Fitting a helical minibinder to a CopG family protein

The site on this target is a stretch of helices where oily and aromatic side chains lie among charged ones. The chemical problem is to cover the oily surface snugly while leaving each charge with water or a partner. The target is a ribbon-helix-helix protein of the CopG family from a Chloroflexota bacterium, possibly just one domain of it.

Target sequence: MTQTRQQDVSDEGAGAEKRLPRSIRFSDREWARLETVAVMRGMTAGELVRAAVLAAVGEPSTTADPGRTLVPLIEQTFRYVHILATATRNRMQEEGRAEELEGLIRSARELQRELQKRPTD

Starting binder, 88 residues: SDEYEKALKILLKMIKAIKNAKNPKEALKMLKPGLKAFYKVVKKDPEVRKEVEDGLYKSAKSEGYSEKEAEQKVKDFDEAVDSVEDDD

Backbone model:
């Protein structure tokens, strides 16, 4: 039995037209899939739904809400950094470049710490 | 190889730029092209791509996600990689 979930589409006016909230129903599975795809595209699930619907009716949208999508993208970016730094470590050590690698890793750690202390809003 | 290091440096350069952003809109303007550049490097290099796929799977499992959920995270990464255009 699939649980139905009701979700609002964002009411953020940009430019001249006003957006009003609407309610549509999604199952938990549908919404989880939307959230995953939205993160990979740098948008919220609501923004993804709106963009997909507008494209289907011939009115594509390029607007995204940067305040709702930034933190997941930063987290994903540092996950990529961690994976690649680990993979690169052995190769650079074999090439005698261990100090260069440690400098890059130190810089990444400093940046991550600074971003966690300074919320984007 | 140089491709691992190249991919890593793209990400670090992007993060440095985001550090100086004044608001989320500026940060996303820098982040999205940087991720696109990263995905292009990954798309052209199967060895780097596999390394990231394996790392994402292992990271998800260590965070308590099921095998199915970990596979989905890898699939989402692959879709993002496949969505970018190749350079000539």
């Amino acid at each position: 039995m699939t649980q139905t979930r009701q979700q609002d589409v964002s009411d953020e006016g940009a430019g001249a037209e006003k957006r009003l909230p609407r309610s549509i129903r999604f199952s938990d599975r549908e919404w989880a899939r939307l959230e995953t795809v939205a993160v990979m595209r740098g948008m919220t699930a609501g923004e993804l739904v709106r963009a997909a619907v507008l494209a289907a009716v011939g009115e594509p949208s390029t607007t995204a809400d940067p305040g709702r999508t930034l933190v997941p993208l930063i987290e994903q970016t540092f996950r990529y950094v961690h994976i690649l730094a680990t993979a690169t470590r052995n190769r650079m050590q074999e090439e005698g470049r261990a100090e260069e690698l440690e400098g890059l890793i130190r810089s990444a750690r400093e940046l991550q710490r600074e971003l966690q202390k300074r919320p984007t809003d | 190889s140089d491709e691992y290091e190249k991919a890593l440096k793209i990400l670090l350069k992007m993060i440095k730029a985001i550090k100086n952003a004044k608001n989320p809109k500026e940060a996303l303007k820098m982040l999205k092209p940087g991720l696109k550049a990263f995905y292009k490097v990954v798309k052209k290099d199967p060895e780097v791509r596999k390394e990231v796929e394996d790392g994402l799977y292992k990271s998800a499992k260590s965070e308590g996600y099921s095998e199915k959920e970990a596979e989905q995270k890898v699939k989402d990464f692959d879709e993002a990689v496949d969505s970018v255009e190749d350079d000539d």

All structures here are computed, and effects on binding are judged by a model rather than measured. Each trial mutates the incumbent, the best design so far. Mutations are always in the binder, and target residues are marked as such.

Problem: What do I15L in helix 1 and P24K in helix 2 do to the starting design?

Solution: The modelled interface improves, and both mutations enter the incumbent. L15 keeps target T77 and F78 but gives up target L111. K24 trades target P66 for L70, T120 and D121, forming a backbone hydrogen bond with the last. Leucine may fit better, or lysine's reach may help; the trial cannot separate them.

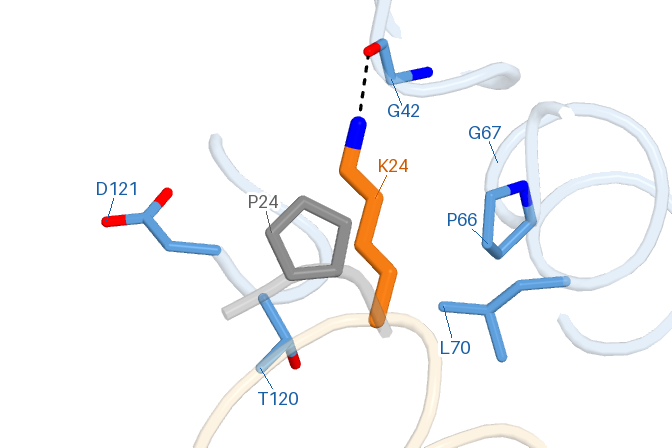
P24K near target P66, L70, T120 and D121, with the old side chain gray, the new one orange and target residues blue. Here and below, any dashes link polar atoms that lie close in one sampled model; some don't hold up in repeat predictions, and the text doesn't count them.

Problem: How does the binder respond to E5Q, L15Q and Y39H?

Solution: Predicted affinity is far lower, so the incumbent stays. Q5 loses the salt bridge to target R97, and H39 loses tyrosine's hydrogen bond and most of its contact with target Y80. Q15 puts a polar amide against target F78, A108 and L111, probably a poor match for such oily neighbors.

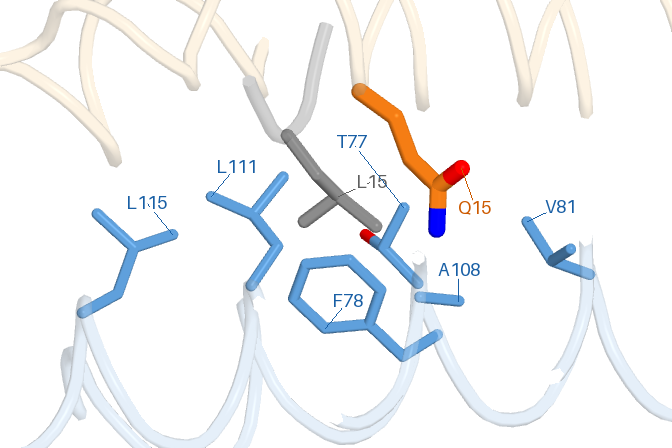
L15Q with target T77, F78, A108 and L111.

Problem: What follows from D2I, E5S and Y39F?

Solution: The modelled interaction gets weaker, and the set is dropped. I2 forfeits aspartate's hydrogen bond to target T88 and salt bridge to target R91, while S5 cannot pair with target R97. F39 still rests on target Y80 but has no hydroxyl to bond with it. These polar links probably matter, at least collectively.

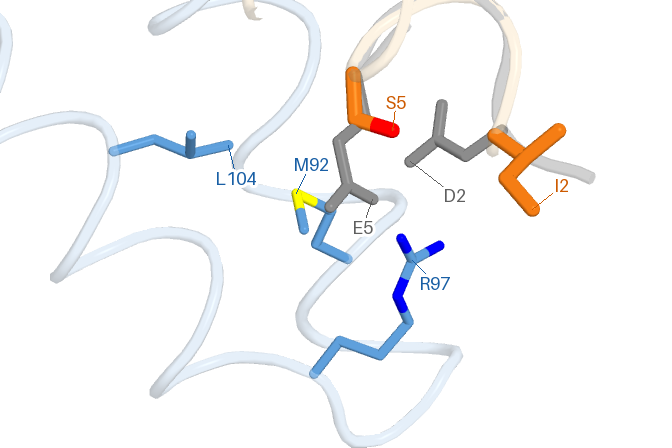
E5S and D2I with target M92, R97 and L104.

Problem: What happens with N23S and K24N at the start of helix 2, plus L35N further along?

Solution: Predicted affinity is about the same, and the incumbent holds. S23 makes no lasting contact. N24 leaves target T120 and D121 but lies against target P66, G67 and L70. N35 swaps packing on target Y80 for a hydrogen bond to target T77. Either the lost contacts are dispensable or the new ones compensate.

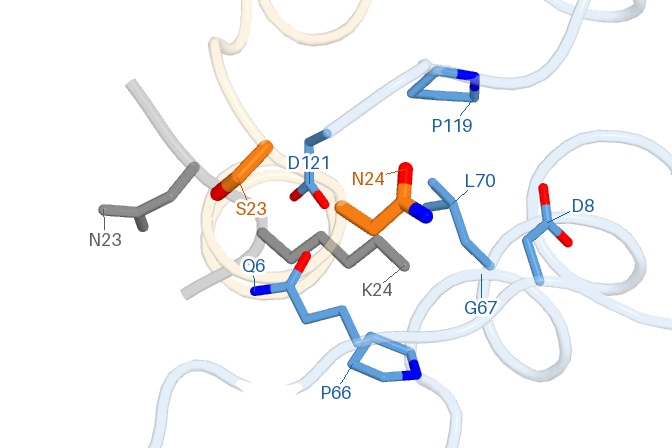
K24N and N23S with target P66, G67, L70 and D121.

Problem: How do D2E, L11I and L12A fare together?

Solution: The design is less likely to bind, by the model, and is set aside. E2 keeps the salt bridge to target R91 but not the bond to target T88. In helix 1, I11 loses target T77, and A12 retains target L104 while losing V81 and A108. Alanine's lone methyl probably leaves this hydrophobic patch underfilled.

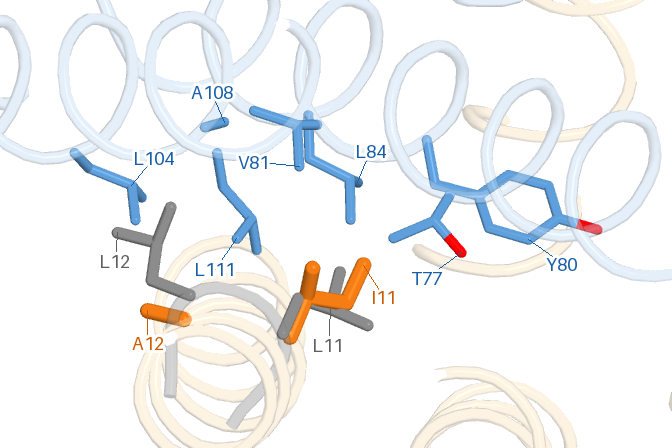
L11I and L12A with target T77, Y80, V81, L104 and A108.

Problem: What comes of E3N and I18V in helix 1, with S59Q in helix 3?

Solution: The modelled interaction gets stronger, and all three join the incumbent. Position 3 has no stable contact before or after, and position 18 only grazes the target. Where serine merely brushed target R79, the longer Q59 lies against both R79 and I83. That makes it the likeliest contributor, though it is not tested alone.

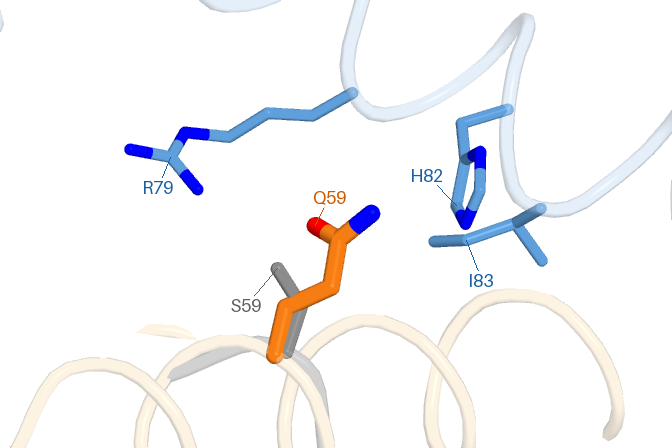
S59Q with target R79, H82 and I83.

Problem: What is the effect of L15I and Q59S, which restore two starting residues?

Solution: The modelled interface deteriorates sharply, so L15 and Q59 remain. I15 keeps target T77 and F78 but touches L111 instead of L115, and binder L11 loses target T77. S59 leaves target I83 and hardly reaches R79. The pair evidently matters, perhaps through leucine's shape and glutamine's length, but their shares are unknown.

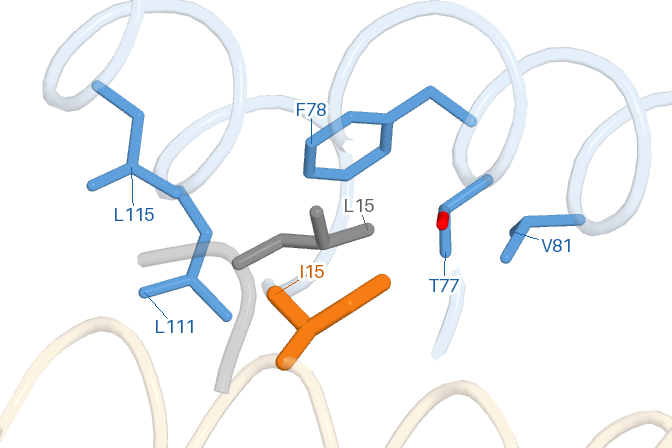
L15I with target T77, F78, L111 and L115.

Problem: Where do L11V, L28Y and L35V take the design?

Solution: Predicted affinity is much lower, and none is kept. V11 retains its partners, but in helix 2, Y28 leaves target P66, T69 and L70 for L73, and V35 leaves target Y80, also for L73. The whole binder shifts, suggesting that the new shapes do not fit the old seat.

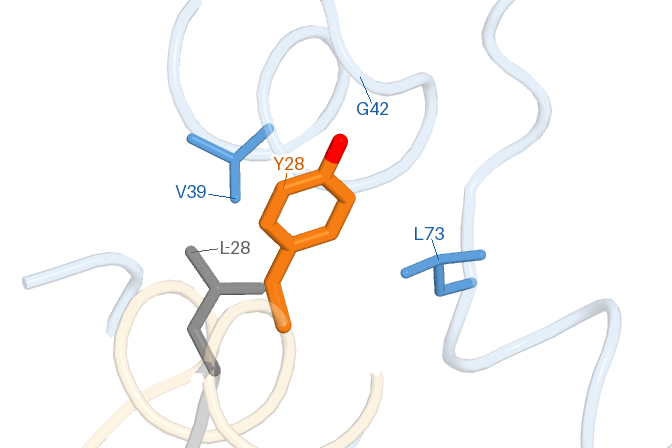
L28Y with target V39, G42 and L73.

Problem: How does the model treat A7F, K19L and L31Y?

Solution: It finds the design far less likely to bind, leaving the incumbent in place. F7, like alanine, only skims target L84. L19 gains contacts with target L115 and R118 but loses the salt bridge to target E114. Y31 hydrogen bonds to target L73 and T77 while giving up I74, and binder L35 loses target Y80. The new bonds apparently cannot offset the lost charge pair or disturbed packing.

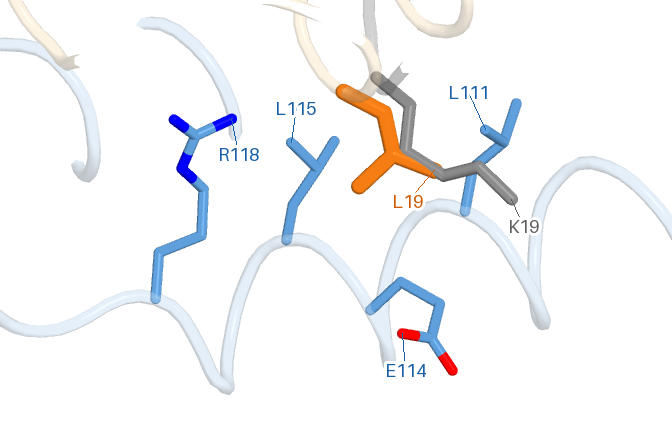
K19L with target L111, E114, L115 and R118.

Problem: What do D54N in helix 3 and A80S in helix 4 bring?

Solution: The modelled interaction is essentially unchanged, as is the incumbent. Neither position has a lasting contact with the target in either form, which probably explains the indifference.

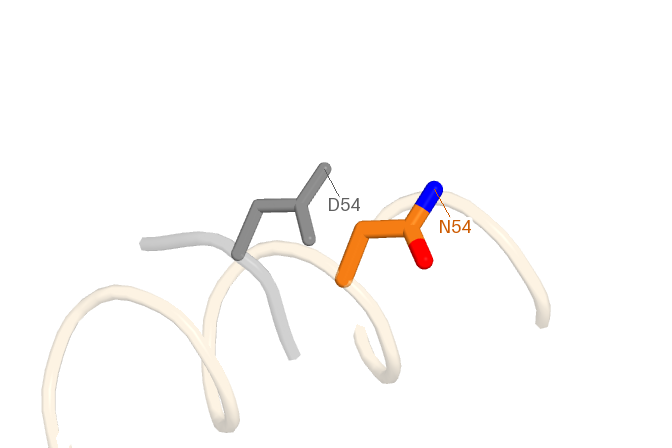
D54N, with no target residue close enough to draw.

Problem: What results from L28P and E63N?

Solution: Predicted affinity is lower, and both are discarded. P28 loses leucine's contacts with target P66, T69 and L70, and proline may also distort helix 2. In helix 3, the neutral N63 loses the salt bridge to target R79. Either loss could be responsible.

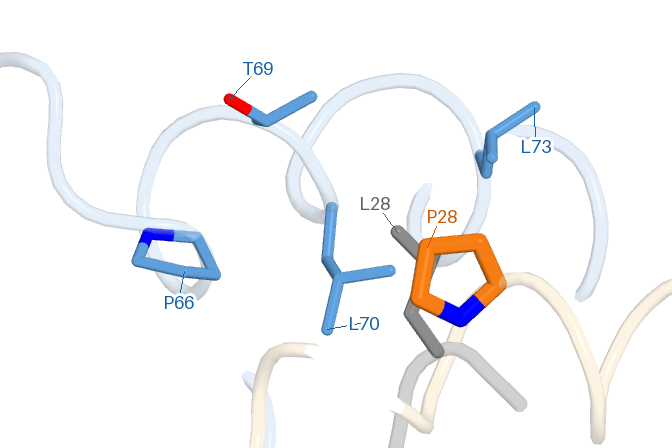
L28P with target P66, T69, L70 and L73.

Problem: How do L12I, K25Q and L35N work out?

Solution: The modelled interface deteriorates, and the incumbent stands. I12 keeps target L104 and A108 but loses V81. Q25 gives up a faint touch on target P66, and N35 leaves target Y80 while only brushing T77. L35N was tolerated earlier, so suspicion falls on I12, although this time the asparagine makes no compensating hydrogen bond.

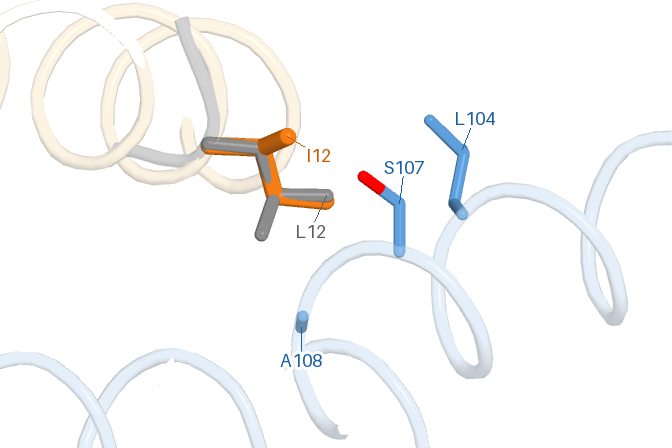
L12I with target L104, S107 and A108.

Problem: What happens when L8F and F38L exchange an aliphatic and an aromatic side chain?

Solution: The modelled interaction gets much weaker, and the exchange is rejected. F8 in helix 1 loses target V81 and reaches L101 and L104, while L38 in helix 2 keeps target Y80 but loses L84. The binder moves on the target, suggesting that hydrophobic bulk must sit in the appropriate place.

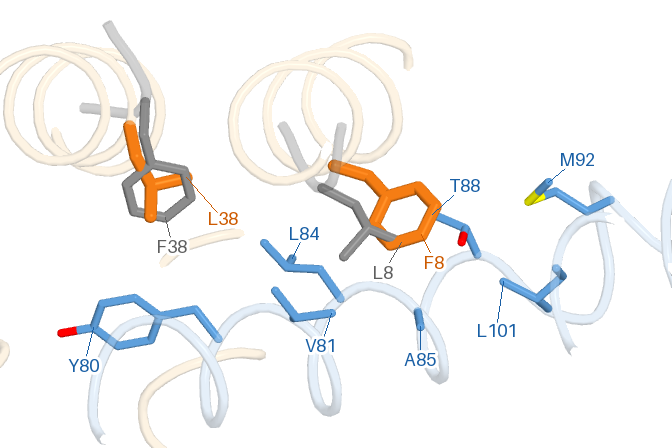
L8F and F38L with target Y80, V81, L84, A85 and L101.

Problem: What about the charge reversal E5K, together with F77M in helix 4?

Solution: The model makes binding much less likely, so neither is adopted. E5 paired with target R97 while sitting near target E100; K5 pairs with E100 and faces the like charge of R97. Binder M77 still contacts target Y80. The R97 pairing or the aromatic ring may be the better option, but the contacts alone do not explain so large a drop.

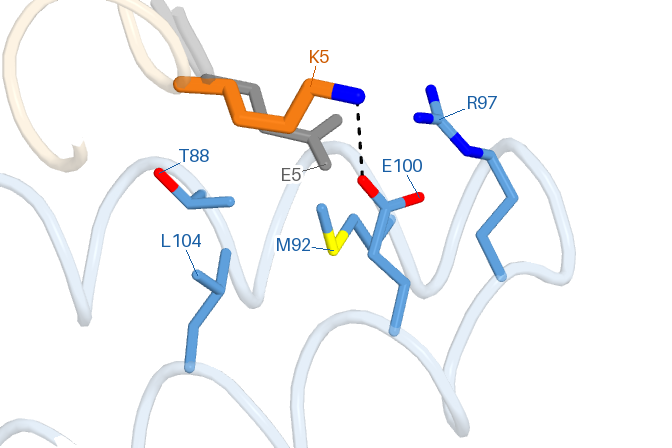
E5K with target R97, E100 and L104.

Problem: What is the outcome of K22P in a loop, with E53R and D54N in helix 3?

Solution: Predicted affinity holds roughly level, and the incumbent is retained. None of these positions holds on to the target before or after, so even a proline and a reversed charge seem to be tolerated.

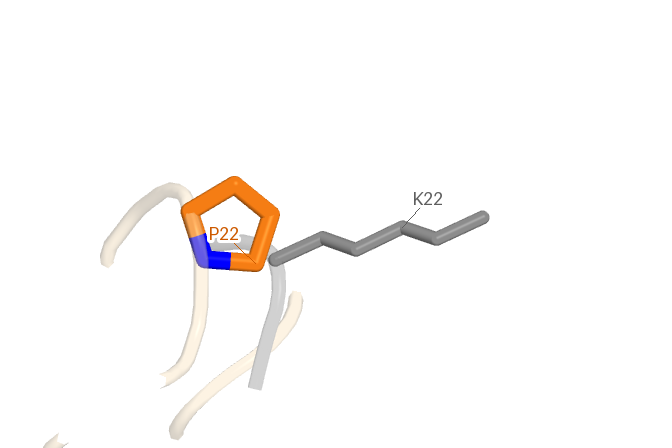
K22P, with no target residue near enough to show.

Problem: What do K9R in helix 1 and L31V in helix 2 change?

Solution: The modelled interface is about as good as before, and the incumbent stays. R9 reproduces lysine's salt bridge to target E100 and contact with target L104. V31 keeps target L73 but loses I74, which binder L15 and V18 now cover, perhaps making up the difference.

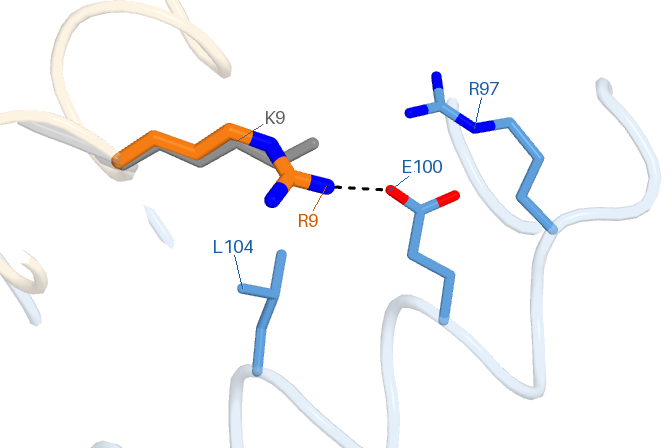
K9R with target R97, E100 and L104.

Problem: How does the design take the lysines of L15K and L56K?

Solution: Predicted affinity is far lower, and neither is carried forward. K15 abandons target T77, F78 and L115 for a salt bridge to target E110. K56 in helix 3 keeps target Y80 but loses I83, and the binder shifts position. Charged groups probably resist burial against these largely nonpolar surfaces.

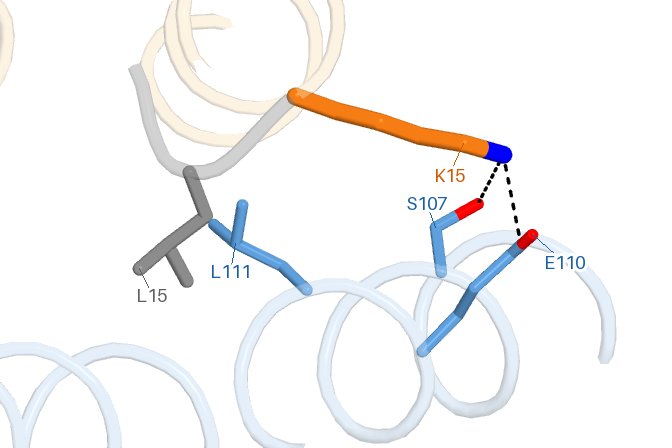
L15K with target S107, E110 and L111.

The best design overall is the incumbent from the sixth trial, carrying E3N, I15L, I18V, P24K and S59Q. Its predicted affinity is far higher than the starting design's, and the model is confident in its interface.

Final sequence: SDNYEKALKILLKMLKAVKNAKNKKEALKMLKPGLKAFYKVVKKDPEVRKEVEDGLYKQAKSEGYSEKEAEQKVKDFDEAVDSVEDDD

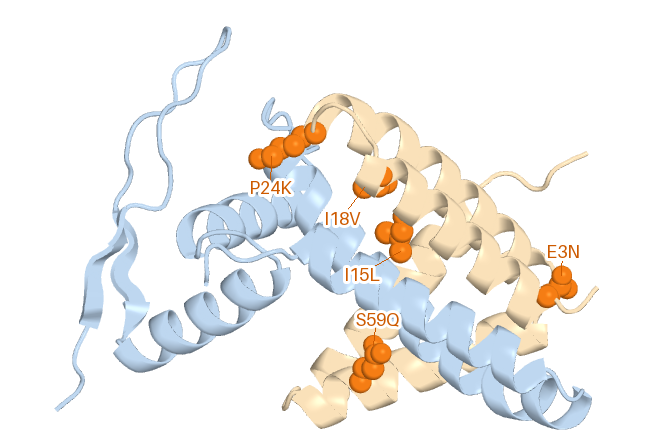
The final complex, with the target pale blue, the binder pale orange and side chains that differ from the start as orange spheres.

The predictions favor a closely fitted hydrophobic face, though the mutations came in groups and individual roles are inferred. Binder leucines 8, 11, 12 and 15 cover the target from T77 to A85, along with target L104, A108 and L115. Binder L28 suits target P66, T69 and L70, while binder F38, Y39, L56 and F77 gather around target Y80.

At the edges, the model favors glutamine's reach at binder position 59, against target R79 and I83. It also favors keeping the charge pairs of binder E5 with target R97, K19 with target E114 and E63 with target R79, and either lysine or arginine at position 9 for target E100.

Binder positions 22, 53, 54 and 80 look permissive, and 24, 31 and 35 accept some changes. The predictions argue against polar or charged residues at 15, lysine at 56, alanine or isoleucine at 12, larger rings at 8, 28 or 31, and proline at 28.